Designing a minibinder against a MIP18 family-like protein

A loop glutamate, with a proline close by on either side, is the landmark of this site on a MIP18 family-like domain-containing protein from Verrucomicrobiota. All structures and binding outcomes here are computed predictions, and none comes from an assay.

Target: MNPIETECWEELKCVYDPEIPVNIVDLGLVYAVEAETIEKGAIDITVTMTLTHPGCTMGPYIMAQAKDRLSAIPDVKNVTMELVWDPPWTQERLSEAGKMQLGLL

Starting minibinder, 92 residues: SEEERRDARLYRVAKRFLRFQRRRRGTEMARRSRRAHGFGEDEEGAYLVFAFHRLLRLLGESMRRFIRRLARRHADDPEIRRLARLYERYAQ

That glutamate is target E19. Binder helix 1 runs past its loop and the target's C-terminal tail, helix 2 lies against target M58 and Y61, and helix 3 reaches target I20, T52 and W89. Substitutions are always in the binder, and each mutant is built on and compared with the running best, initially the starting design.

Mutant 1 combines V13→I, F20→Q and R32→Q. The valine touches target G103, the phenylalanine covers target P18 through P21, and the arginine rests on target Y61. The predicted verdict is a loss. Binder I13 adds target L104 and Q32 keeps its partner, but Q20 retains only target P21, so reduced loop coverage may contribute.

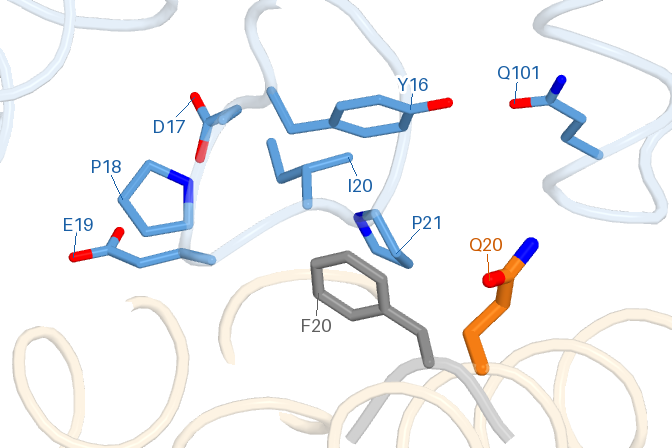
F20→Q beside target P18 through P21, with the old side chain gray, the new one orange and target residues blue. The close-ups each come from a single predicted structure, whose polar contacts are dashed; the text follows the consensus of the predictions, so the two can differ.

Mutant 2 carries R16→P, A36→L and Y47→F. The arginine hydrogen-bonds to the target M100 backbone, while the alanine grazes target M58 and the tyrosine target P18. Predicted binding is sharply down, with no reliable pose. Proline plausibly disrupts helix 1, though its effect is not isolated.

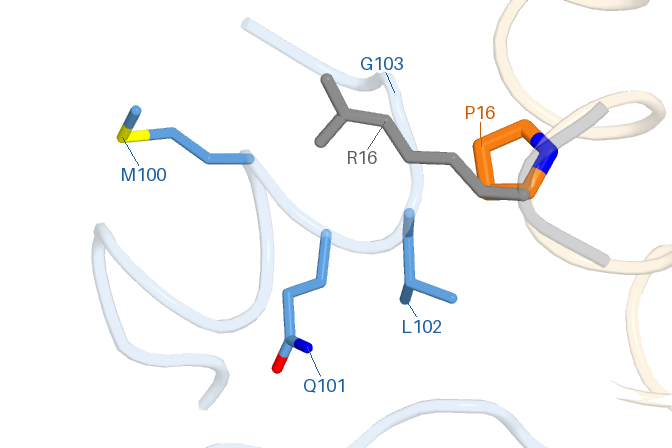
R16→P near target M100 through G103.

Mutant 3 makes R9→I, F20→M and L58→I. The old residues contact, respectively, target L104, the E19 loop, and the I20, T52 and W89 patch. The model suggests higher affinity than before, and all three carry forward. Binder I58 keeps that patch, while I9 and M20 touch less than their predecessors. New packing elsewhere, including binder M29 on target Y16, may compensate.

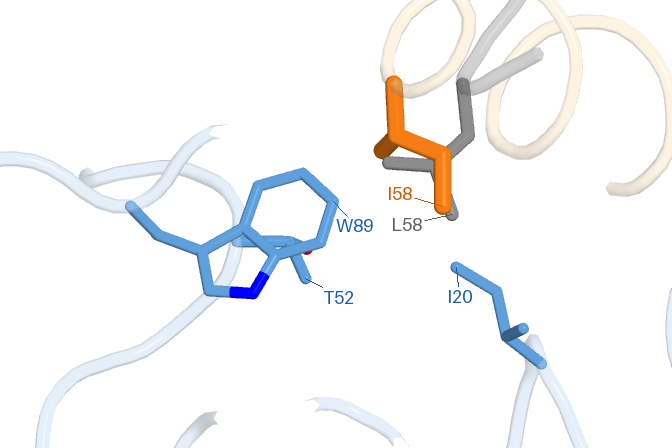
L58→I against target I20, T52 and W89.

Mutant 4 tries I58→Q on that patch and L59→I, where leucine contacts target Q91 and L104. The computed verdict is a loss. Both positions keep their partners, and binder Q58 adds target L27. A polar amide probably suits these largely nonpolar surroundings poorly.

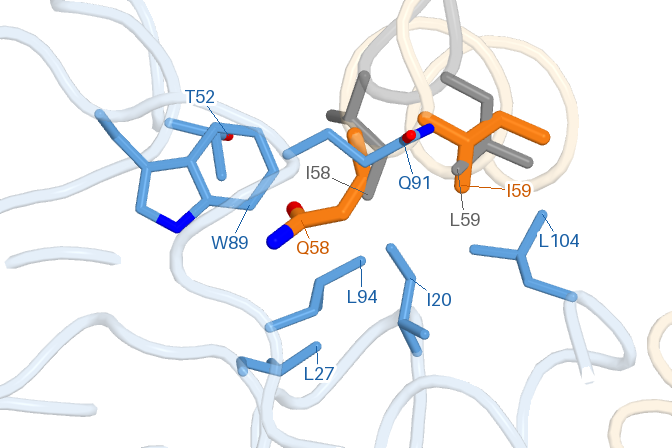
I58→Q and L59→I with target I20, W89, Q91 and L104.

Mutant 5 pairs R12→Y with Y47→K. The arginine hydrogen-bonds to the backbone of target G103 and L105, and the tyrosine skims target P18 and E19. Modelled binding falls steeply, and no dependable complex emerges. Tyrosine may be unable to replace arginine's multiple hydrogen-bond donors, but the lysine could also be responsible.

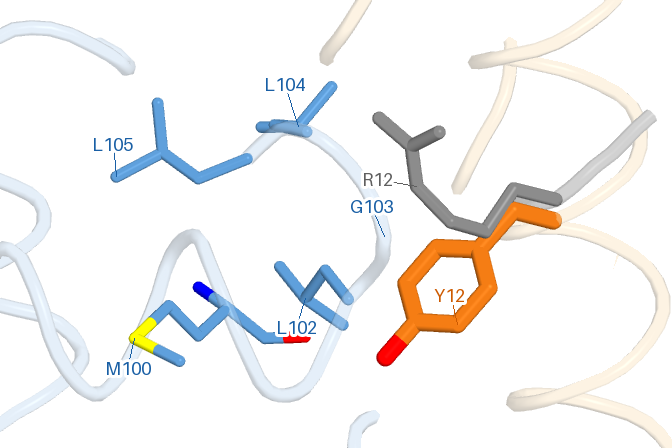
R12→Y laid onto the earlier pose, near target G103 and L105.

Mutant 6 has R16→M, A36→L and I58→L. The arginine bonds to the target M100 backbone, the alanine grazes target M58, and the isoleucine sits on the W89 patch. The model puts affinity lower than before. Binder M16 packs against target Q101 and L102 without that bond, L36 meets target M58, and L58 loses target I20. Either lost contact could matter.

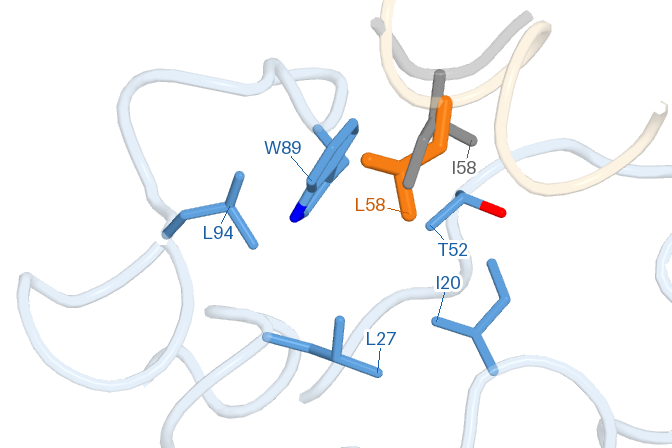
I58→L among target I20, T52 and W89.

Mutant 7 introduces Q21→H and A36→Q, where the old residues only brush target E19 and M58, respectively. The predicted verdict is a gain, and both are kept. Binder H21 hydrogen-bonds to the target E19 backbone and packs against target P21, while Q36 lies on target M58 and hydrogen-bonds to Y61. Two marginal positions now offer both packing and polar contacts, which likely explains the improvement.

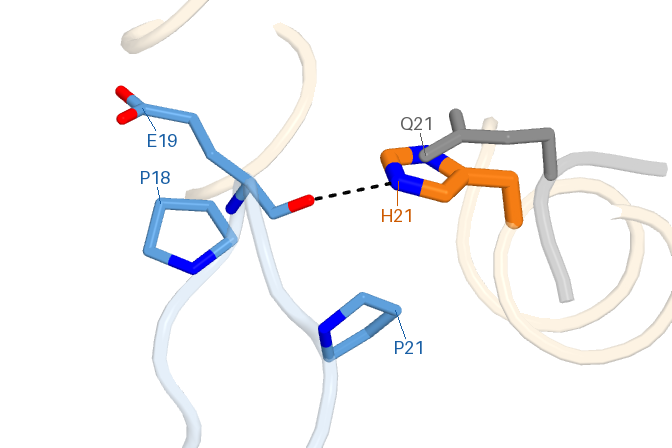
Q21→H beside target P18, E19 and P21.

Mutant 8 combines R12→K, R16→Q and Q36→G. Both arginines bond to the target tail's backbone, and the glutamine contacts target M58 and Y61. Predicted binding is far below the running best, without a trustworthy pose. Lysine may bridge backbone oxygens less well than arginine, and glycine removes a side chain while potentially loosening helix 2.

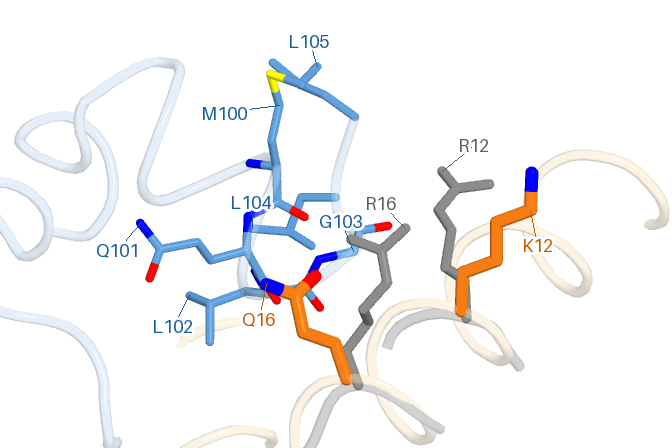
R16→Q and R12→K laid onto the earlier pose, along target M100 through L105.

Mutant 9 makes S33→N, Q36→R and R54→L. The serine hydrogen-bonds to target E19, the glutamine bonds to target Y61, and the arginine forms a salt bridge with target E19. The model suggests much lower affinity and cannot place the binder with confidence. Removing the glutamate's charged partner is one likely cause.

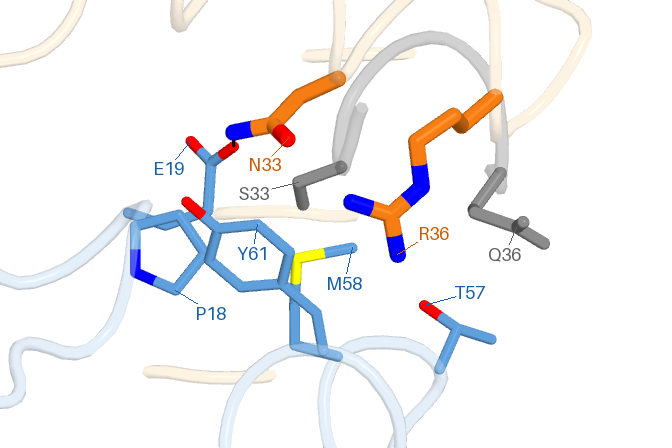
S33→N and Q36→R near target E19, M58 and Y61.

Mutant 10 restores starting residues through I9→R, H21→Q and I58→L. Beforehand, I9 skims the target tail, H21 contacts target E19 and P21, and I58 touches target I20 and W89. The computed verdict is a loss. Binder R9 packs against target L104 and L58 adds target T52. Binder Q21 keeps the backbone bond but lacks the ring's packing, which may be what histidine contributes.

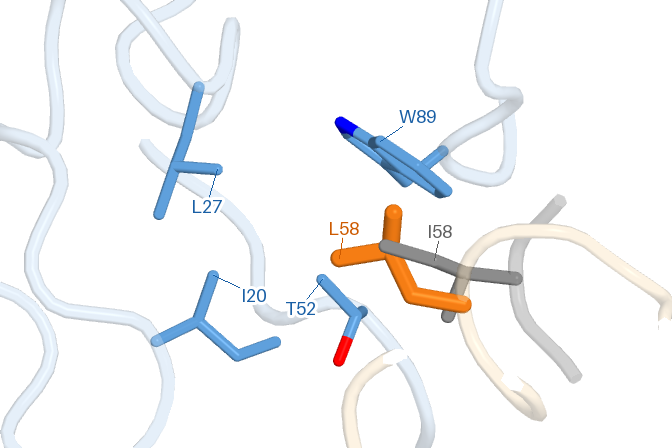
I58→L with target I20, L27, T52 and W89.

Mutant 11 pairs R16→Q with R32→L. The first arginine contacts target M100 and G103, the second target M58 and Y61. Predicted binding is up, making this the running best. Binder Q16 now bonds to the target Q101 backbone and packs against L102, while binder L32 keeps the same partners. Leucine plausibly suits that methionine and aromatic ring better than a charged residue. The result also suggests that R16→Q alone does not account for mutant 8.

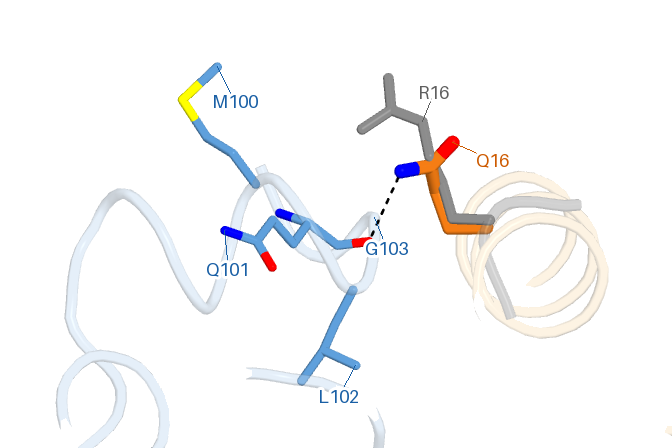
R16→Q beside target M100, Q101 and L102.

Mutant 12 carries R24→Q and I58→N. The arginine rests on target Y16, and the isoleucine on target I20 and W89. The model leaves affinity far lower than before, with no convincing pose. As with glutamine earlier, an amide at binder position 58 may be too polar.

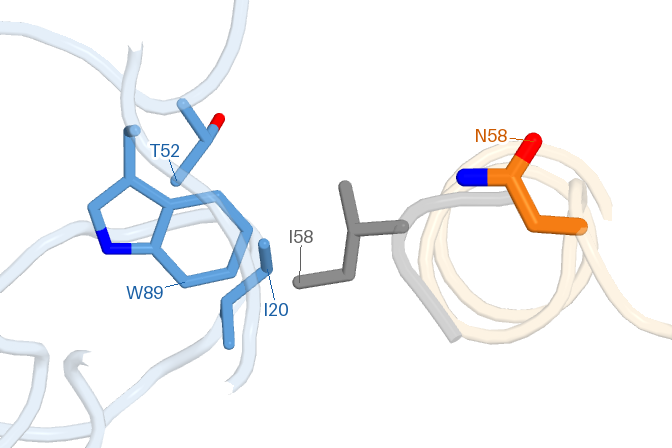
I58→N laid onto the earlier pose, by target I20, T52 and W89.

Mutant 13 tries A30→L and Y47→I. The alanine grazes target P18, whose backbone now accepts a hydrogen bond from the tyrosine. The predicted verdict is a large loss. Binder L30 gains no real contact, I47 has no steady partner, and H21 loses its backbone bond. The tyrosine's reach and hydroxyl may help seat the target loop, consistent with mutants 2 and 5.

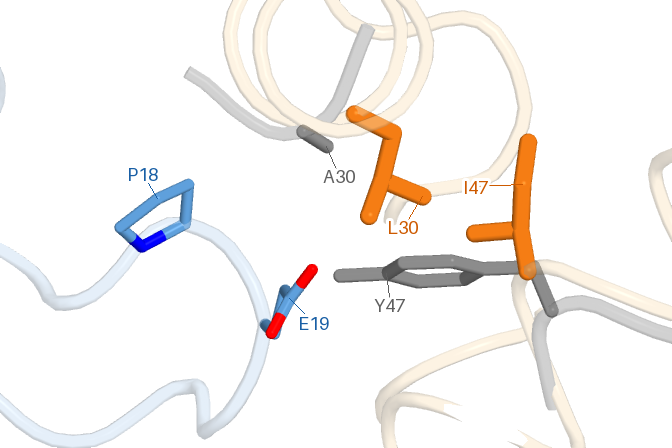
Y47→I and A30→L near target P18 and E19.

Mutant 14 makes A51→G, at a residue lightly touching target E19, and I58→A, at one packed against target I20 and W89. Computed binding drops sharply and the pose shifts. Binder A58 hardly reaches target W89, and H21 lets go of the loop. Lost nonpolar bulk and a more flexible helix 3 could both contribute.

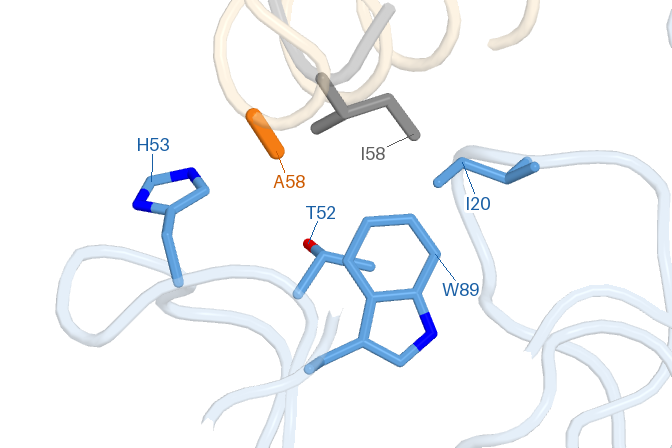
I58→A with target I20, T52 and W89.

Mutant 15 combines Q36→T and I58→F, replacing residues that contact target M58 and Y61, and target I20 and W89, respectively. The model suggests lower affinity. Binder T36 trades target Y61 for T57, while F58 adds target L27, L29 and T52. The ring may fit awkwardly, or its extra contacts may fail to offset losses elsewhere.

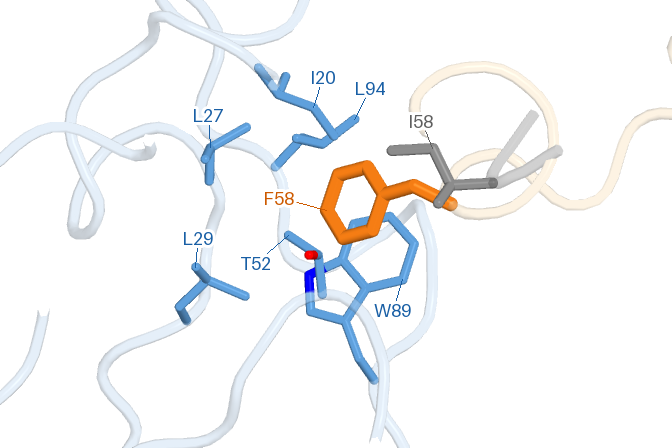
I58→F among target I20, L27, L29 and W89.

Mutant 16 has Q16→W and A30→V. The glutamine contacts target Q101 and L102, and the alanine skims target P18. The computed verdict is a heavy loss, with no reliable pose to explain it. Tryptophan might crowd the tail, and valine is a poorer helix former than alanine.

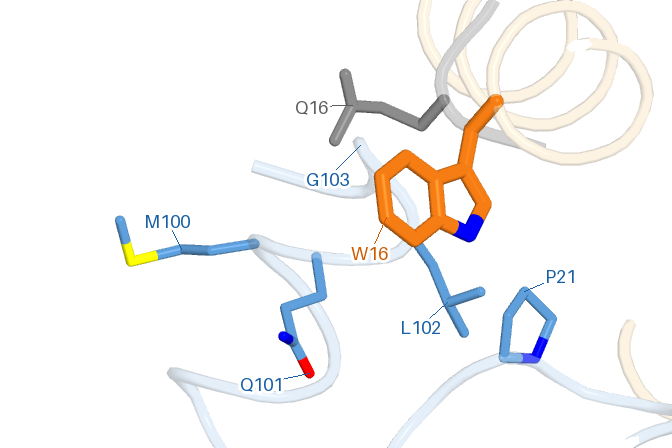
Q16→W near target P21, Q101 and L102.

Mutant 17 introduces V13→A, R24→K and R54→Q. The old residues touch target G103, target Y16, and target E19 and H53, respectively. Predicted binding is far down against the running best. Binder K24 keeps its partner, but A13 and Q54 make only glancing contacts. The missing salt bridge is the likeliest cause, echoing mutant 9.

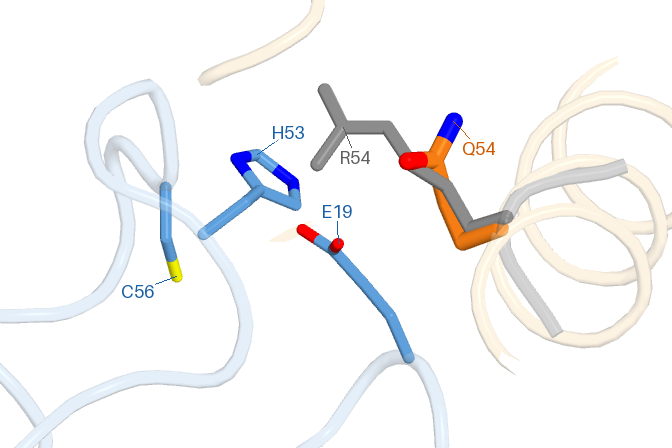
R54→Q beside target E19 and H53.

Mutant 18 pairs R12→N with I58→F. The arginine bonds to the backbone of target G103 and L105, and the isoleucine contacts target I20 and W89. The model puts affinity much lower than before. Binder F58 again reaches more residues, but N12 makes neither hydrogen bond and Q16 loses its own. A loosened hold on the tail may explain why this fares worse than mutant 15.

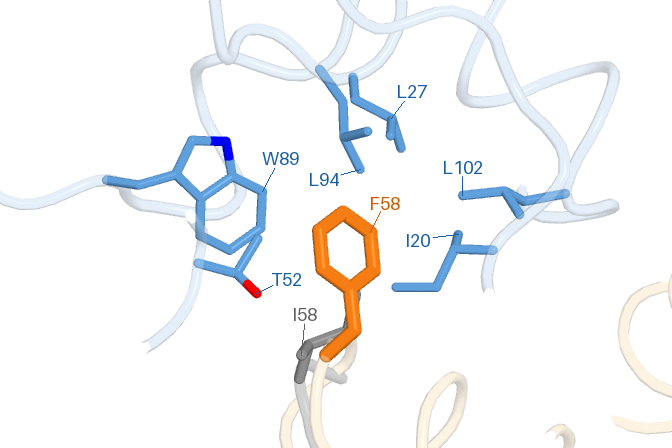
I58→F with target I20, L27, W89 and L94.

Mutant 19 carries H53→K, L56→M and S62→D, all at positions without steady target contacts. The predicted verdict is a gain, and all three are kept. The new residues have no steady partners either, although binder I58 regains target T52. The contacts do not really explain this result.

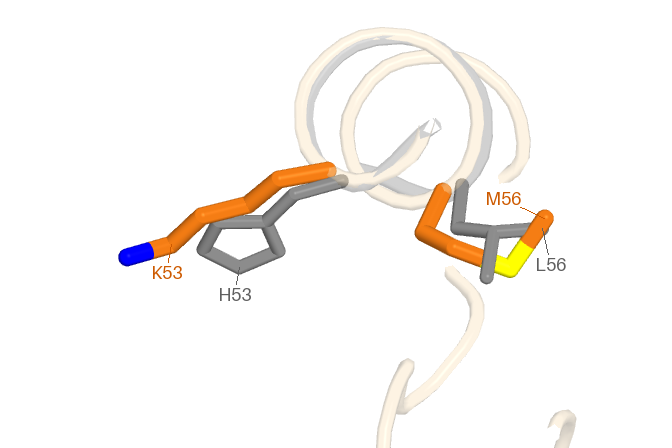
H53→K and L56→M, with no target residue close enough to be drawn.

Mutant 19 is the overall best, predicted to bind far better than the start. It accumulates R9→I, R16→Q, F20→M, Q21→H, R32→L, A36→Q, H53→K, L56→M, L58→I and S62→D.

Final sequence: SEEERRDAILYRVAKQFLRMHRRRRGTEMARLSRRQHGFGEDEEGAYLVFAFKRLMRILGEDMRRFIRRLARRHADDPEIRRLARLYERYAQ

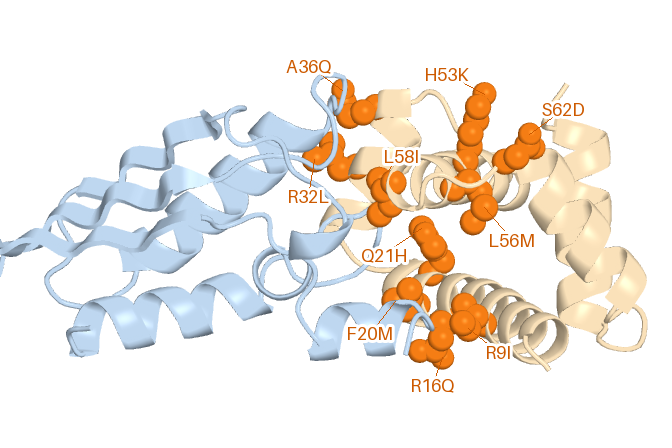
The final complex, with the target pale blue, the binder pale orange and side chains that differ from the start as orange spheres.

Since every mutant changes several residues, the preferences at individual positions are inferences. Around target E19, the predictions favor a charged partner supported by hydrogen bonds: binder R54 for the salt bridge, S33 bonding to the glutamate, and H21 and Y47 holding the loop backbone. Along the target tail they favor side chains that donate hydrogen bonds to backbone, namely arginine at binder position 12 and glutamine at 16.

For target M58 and Y61, the predictions favor nonpolar packing from binder M29 and L32, with Q36 both packing and hydrogen-bonding. On target I20, T52 and W89 they favor a medium-sized, branched isoleucine at binder position 58, as mutants with amides, alanine, phenylalanine or even leucine there all rank lower. They disfavor designs that put proline or glycine into the helices, enlarge binder A30, or give up binder R12, Y47 or R54.